# Editing a nanobody against an EthD domain-containing protein

The target was an EthD domain-containing protein from Sphingomonadaceae.

Target sequence: MFSLFLTFVHPDAARRLSVREHDRVAALVRSVPGLHRAHLFTPDIARDRYFDDGPSPMLTLQLYFPQLQTLEAAAAEGGALASLFGGLFPSLAAAEVEQQAMWTRPFATPASDMPDDITPCSYLVHYPGQPEDLSVWLRYYFANHARIMGTFPGVLEVEVFSCVDWVSQLPARHVAYFQRNRIMFESAAALEGALNSPVREEMKADRALFPPFSGTNIHFPMATDTVFGPRFAPFARGDA

Starting nanobody, numbered sequentially along the chain: EVQLVESGGGLVQAGGSLRLSCVASGINISSIIMAWYRQPPGNERDWVATIYGDNTDYADSVKGRFTVSRDNAKNTLYLQMNSLEPEDTATYYCWDPLNFIWGQGTLVTVSS

All structures and all gains or losses in binding were computed predictions, with no measurement to confirm them.

## N55Y

The first mutant put tyrosine in place of N55, a CDR2 residue with no consistent target contact. It ranked higher and became the parent. Y55 lay against target P33, and the binder's Y52 gained hydrogen bonds to the backbone of target G78, G79 and A80. A larger side chain may have helped settle CDR2 against these loops.

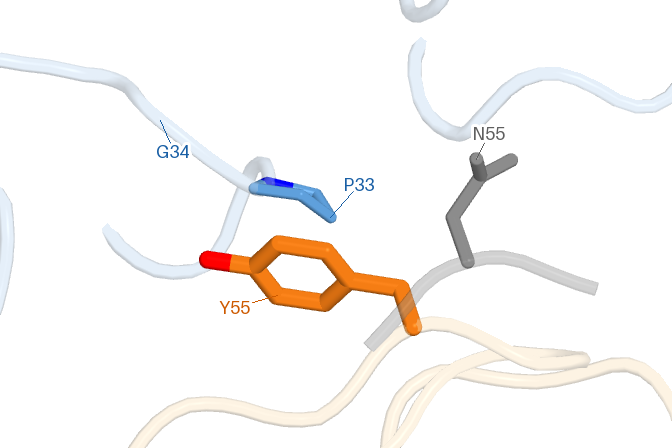
N55Y near target P33 and G34, with the old side chain gray, the new one orange and target residues blue. Only one of the repeated predictions is pictured each time, with dashes for its possible hydrogen bonds; the text follows the consensus of the predictions, so the two can differ.

## I33V

In CDR1, I33 touched target S31 and A80, and valine shortened it by one carbon. The modelled interface deteriorated sharply. The mutant could not be placed reliably on the target, which suggests that isoleucine's reach helped seat the binder.

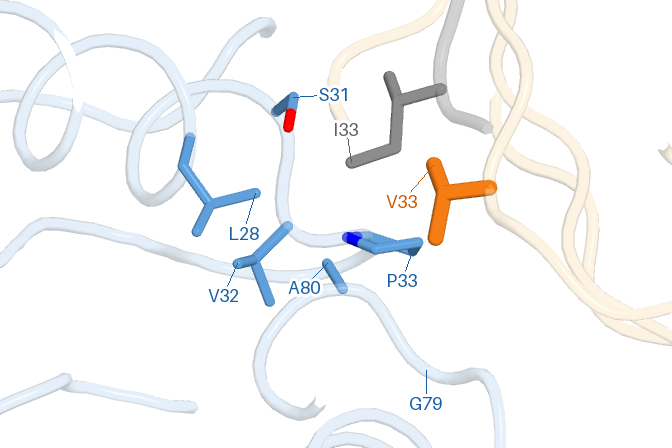
I33V beside target S31, P33 and A80.

## F100Y

This edit added a hydroxyl to F100 in CDR3, whose ring rested on the helical target residues D23, R24 and A27. The mutant ranked far lower. No dependable pose emerged, but the polar group may have been costly to accommodate there.

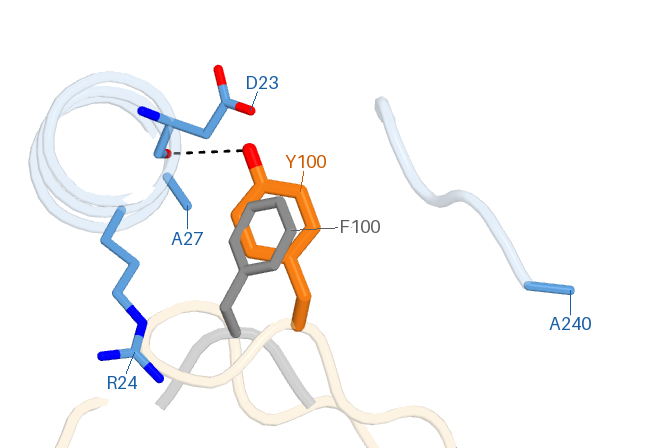
F100Y with target D23, R24 and A27.

## F100L

Leucine next replaced the same ring over target D23, R24 and A27. This mutant ranked better, and the edit was carried forward with N55Y. L100 touched target R20, D23 and R24, and its smaller nonpolar side chain probably fitted the carbon stems of these charged residues.

Contacts shifted elsewhere too. In the binder's framework, Y37 met target F235, E44 met target P234, and R45 formed a backbone-to-backbone hydrogen bond with F235. Binder Y52 lost its contact with target P33 and its hydrogen bond to A80, so the gain may not have been purely local.

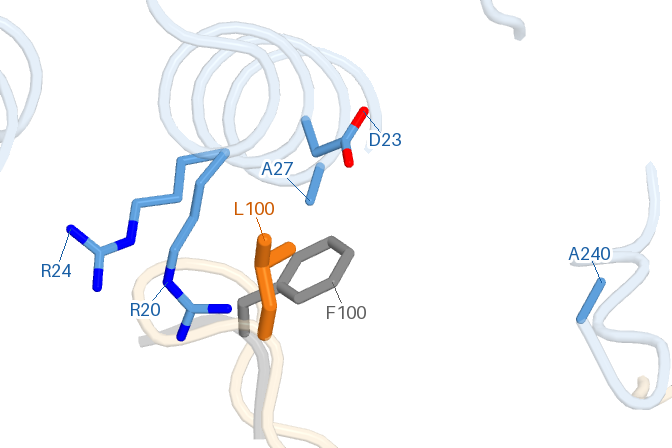
F100L with target R20, D23, R24 and A27.

## D57Y

D57 in CDR2, which formed a salt bridge with target R231, was changed to tyrosine. The result ranked far worse than the parent. No convincing bound arrangement was found, plausibly because a bulky neutral ring could not replace the negative charge paired with the arginine.

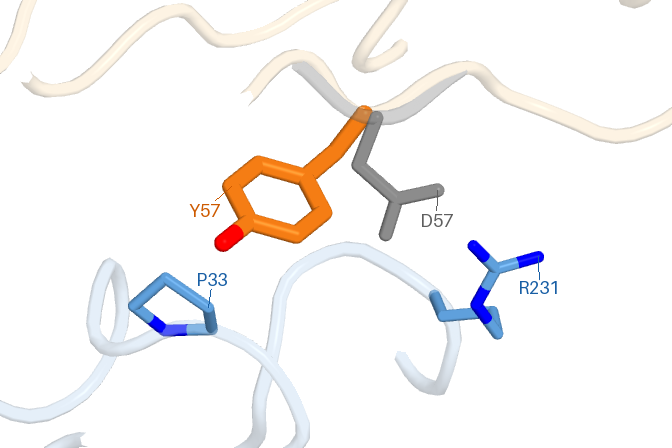
D57Y overlaid on the parent's pose, near target P33 and R231.

## L100Q

Glutamine brought a polar amide to CDR3 position 100, where leucine contacted target R20, D23 and R24. The ranking fell steeply. Q100 touched target R24 and A27, and binder N99 lost its backbone hydrogen bond to target R20. Together with F100Y, this suggested that the site favored a nonpolar side chain despite its charged surroundings.

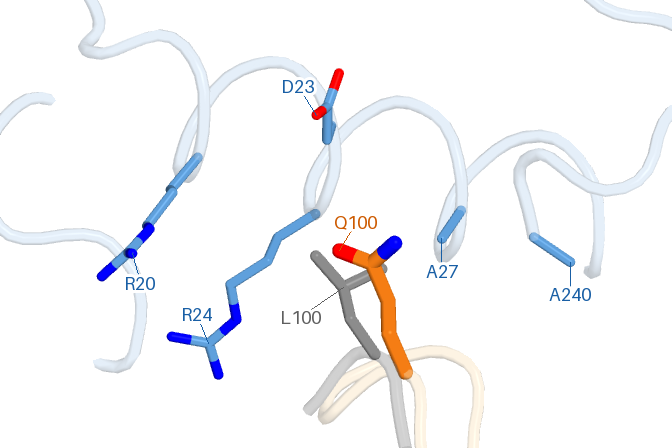
L100Q alongside target R20, D23, R24 and A27.

## N99L

The neighboring CDR3 residue, N99, bonded to target R20 through its backbone and was replaced with leucine. This mutant ranked much lower. L99 kept the hydrogen bond and reached target L88, while binder Y52 regained target P33. These contacts did not explain the loss, a reminder that touching more of the target need not help.

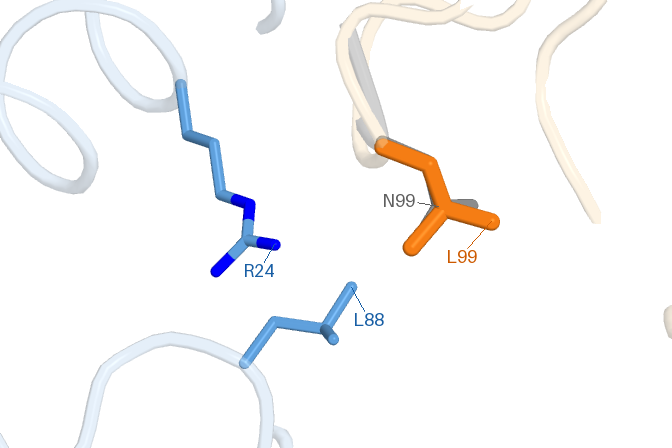
N99L near target R24 and L88.

## I33M

Methionine offered a longer, unbranched alternative to CDR1's I33, which touched target S31 in this parent. The mutant ranked worse. M33 reached both S31 and A80 on the target, but its flexible chain may have filled the space less snugly than branched isoleucine.

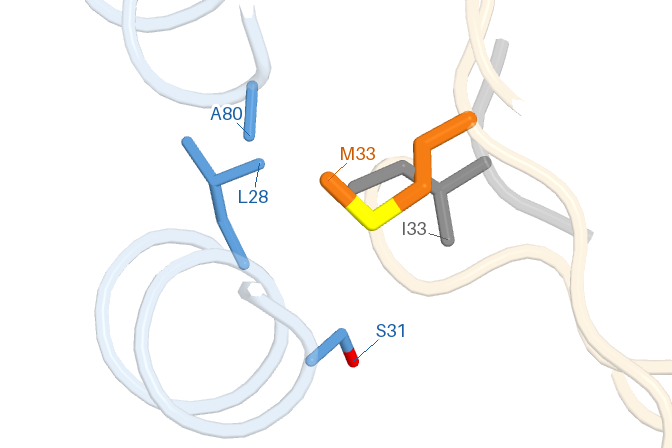
I33M with target L28, S31 and A80.

## I33S

The same isoleucine, against target S31, was then exchanged for small, polar serine. A large drop in rank followed. As with valine, the prediction gave no trustworthy pose. The edits here pointed to a need for nonpolar bulk of a particular shape, with shortening more harmful than lengthening.

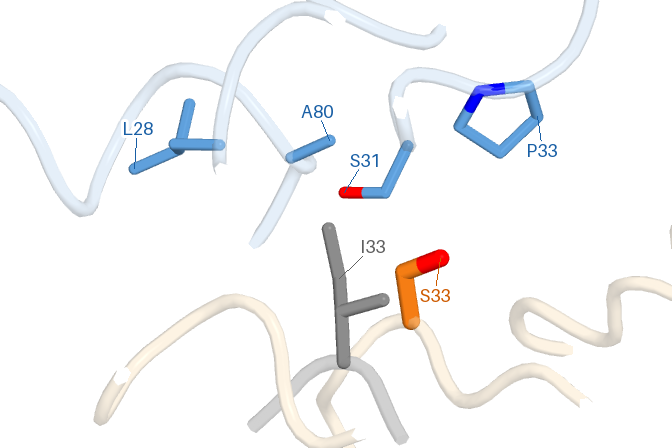
I33S among target L28, S31, P33 and A80.

## W95L

W95 in CDR3 leaned on target F235, and this mutant carried leucine there. It ranked far below the parent. Its position on the target was uncertain, perhaps because leucine lacked the broad aromatic face needed to meet F235 or to support the binder's own loop.

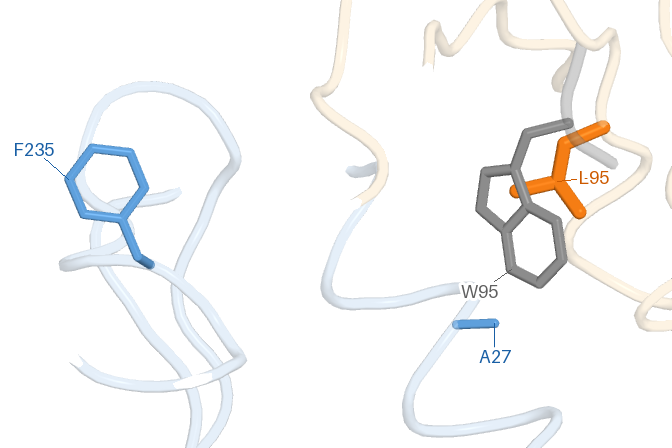
W95L with target A27 and F235.

## L98V

L98 in CDR3 nestled among target L28, S83, L88 and F89, with a backbone hydrogen bond to target R24. With valine in its place, the modelled interface deteriorated. V98 retained the hydrogen bond but otherwise touched only L88, and binder Y37, E44 and R45 lost their contacts with target P234 and F235. Valine was probably too short to fill this largely hydrophobic site.

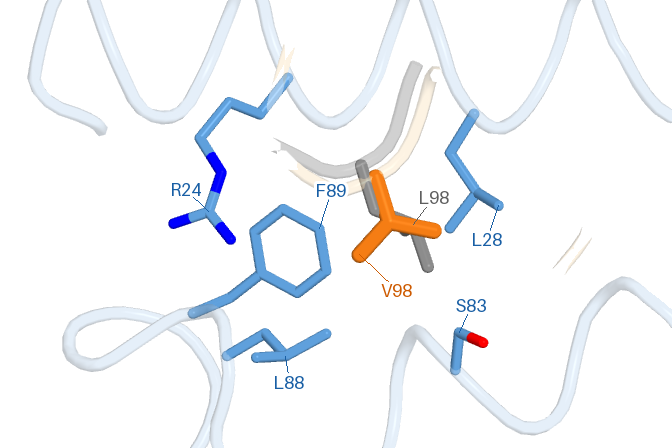
L98V among target R24, L28, S83, L88 and F89.

## Y55R

Arginine replaced Y55, the CDR2 ring lying on target P33. The ranking was essentially unchanged, and the parent kept tyrosine. R55 only grazed target A73, so the P33 contact appeared dispensable. What tyrosine and arginine shared, possibly their greater size than asparagine, may have mattered more.

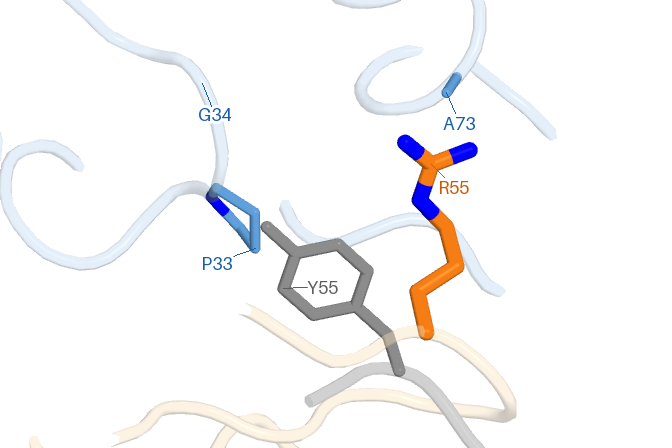
Y55R near target P33, G34 and A73.

## Y52F

Y52 in CDR2 lay along target G78, G79 and A80 and hydrogen-bonded to the backbone of both glycines. Phenylalanine removed its hydroxyl. The modelled interface improved, making this mutant the parent.

F52 sat against target P33, G79 and A80 without those bonds, and binder E44 lost touch with target P234. A polar group gives up bonds to water on entering an interface, and the hydroxyl may not have repaid that cost. Its removal may also have freed the ring to settle against the proline.

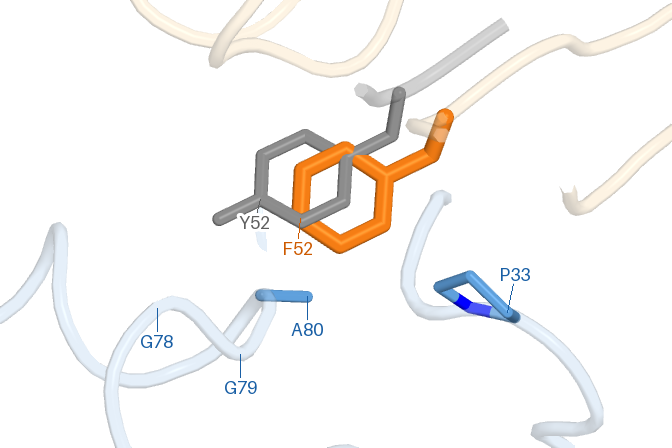
Y52F with target P33, G78, G79 and A80.

## L98W

In the new parent, CDR3's L98 contacted target S83, L88 and F89 and kept its backbone bond to R24. Enlarged to tryptophan, it gave a mutant that ranked far worse. W98 preserved the bond and touched target L28, S83 and L88, but no longer F89. The large, flat ring probably matched the site poorly.

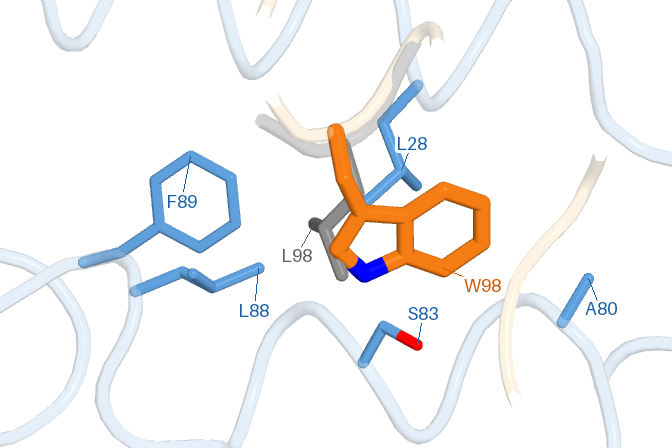
L98W among target L28, A80, S83, L88 and F89.

## L98V with F52 in place

Valine was tried again at position 98, where leucine met target R24, S83, L88 and F89, this time in the parent carrying Y52F. The mutant ranked far lower. V98 held the backbone bond to R24 and the contact with L88 but lost S83 and F89. A new hydrogen bond from binder N99 to target R24 evidently did not compensate. In both parents, the site seemed to need leucine's reach.

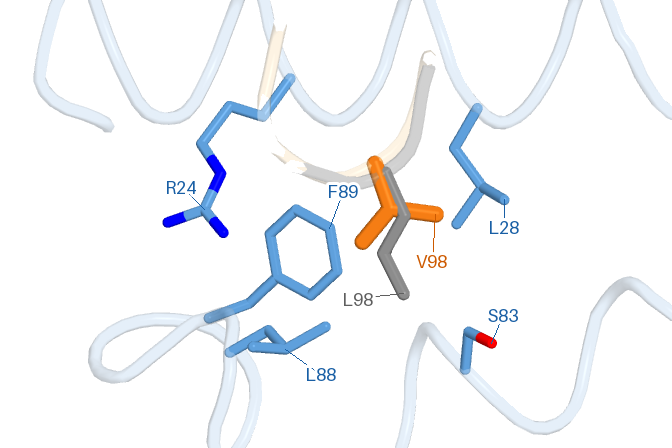
L98V beside target R24, L28, S83, L88 and F89.

## The final design

The best design combined N55Y, F100L and Y52F. It ranked far higher than the starting nanobody, and its interface was predicted with confidence.

Final sequence: EVQLVESGGGLVQAGGSLRLSCVASGINISSIIMAWYRQPPGNERDWVATIFGDYTDYADSVKGRFTVSRDNAKNTLYLQMNSLEPEDTATYYCWDPLNLIWGQGTLVTVSS

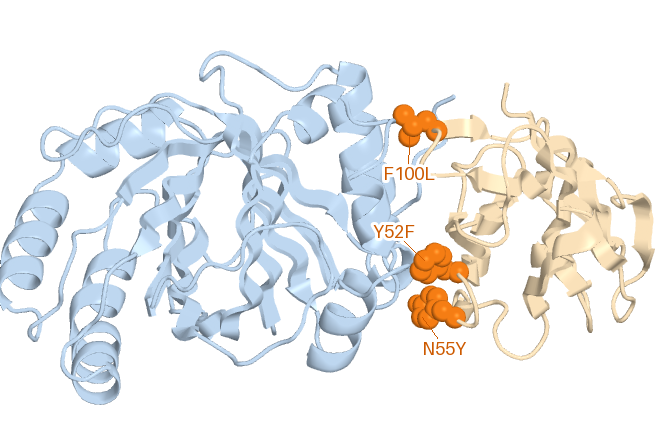
The final complex, with the target pale blue, the binder pale orange and the side chains changed by Y52F, N55Y and F100L as orange spheres.

## What this target wants from a binder

The predictions favored closely fitted nonpolar side chains. In CDR3, that meant leucine at 98 against target S83, L88 and F89, with its backbone bonded to R24, and leucine at 100 against target D23 and R24. Isoleucine at binder position 33 suited target S31 and A80, and phenylalanine at 52 suited target P33, G79 and A80. Position 55 was more tolerant, accepting tyrosine or arginine about equally.

Target R231 was the charged anchor, forming salt bridges with binder D57 and D60, bonding to the backbone of Y58 and resting against W47. Of these binder residues only D57 was edited, and the result favored keeping its acid. Binder W95 also appeared worth keeping, although it was not among the final model's contacts.

The predictions argued against resizing the side chains at 33 or 98, adding polarity at 100, putting tyrosine at 57, or putting leucine at 95 or 99. Overall, they appeared to favor good fit over extra contacts or hydrogen bonds.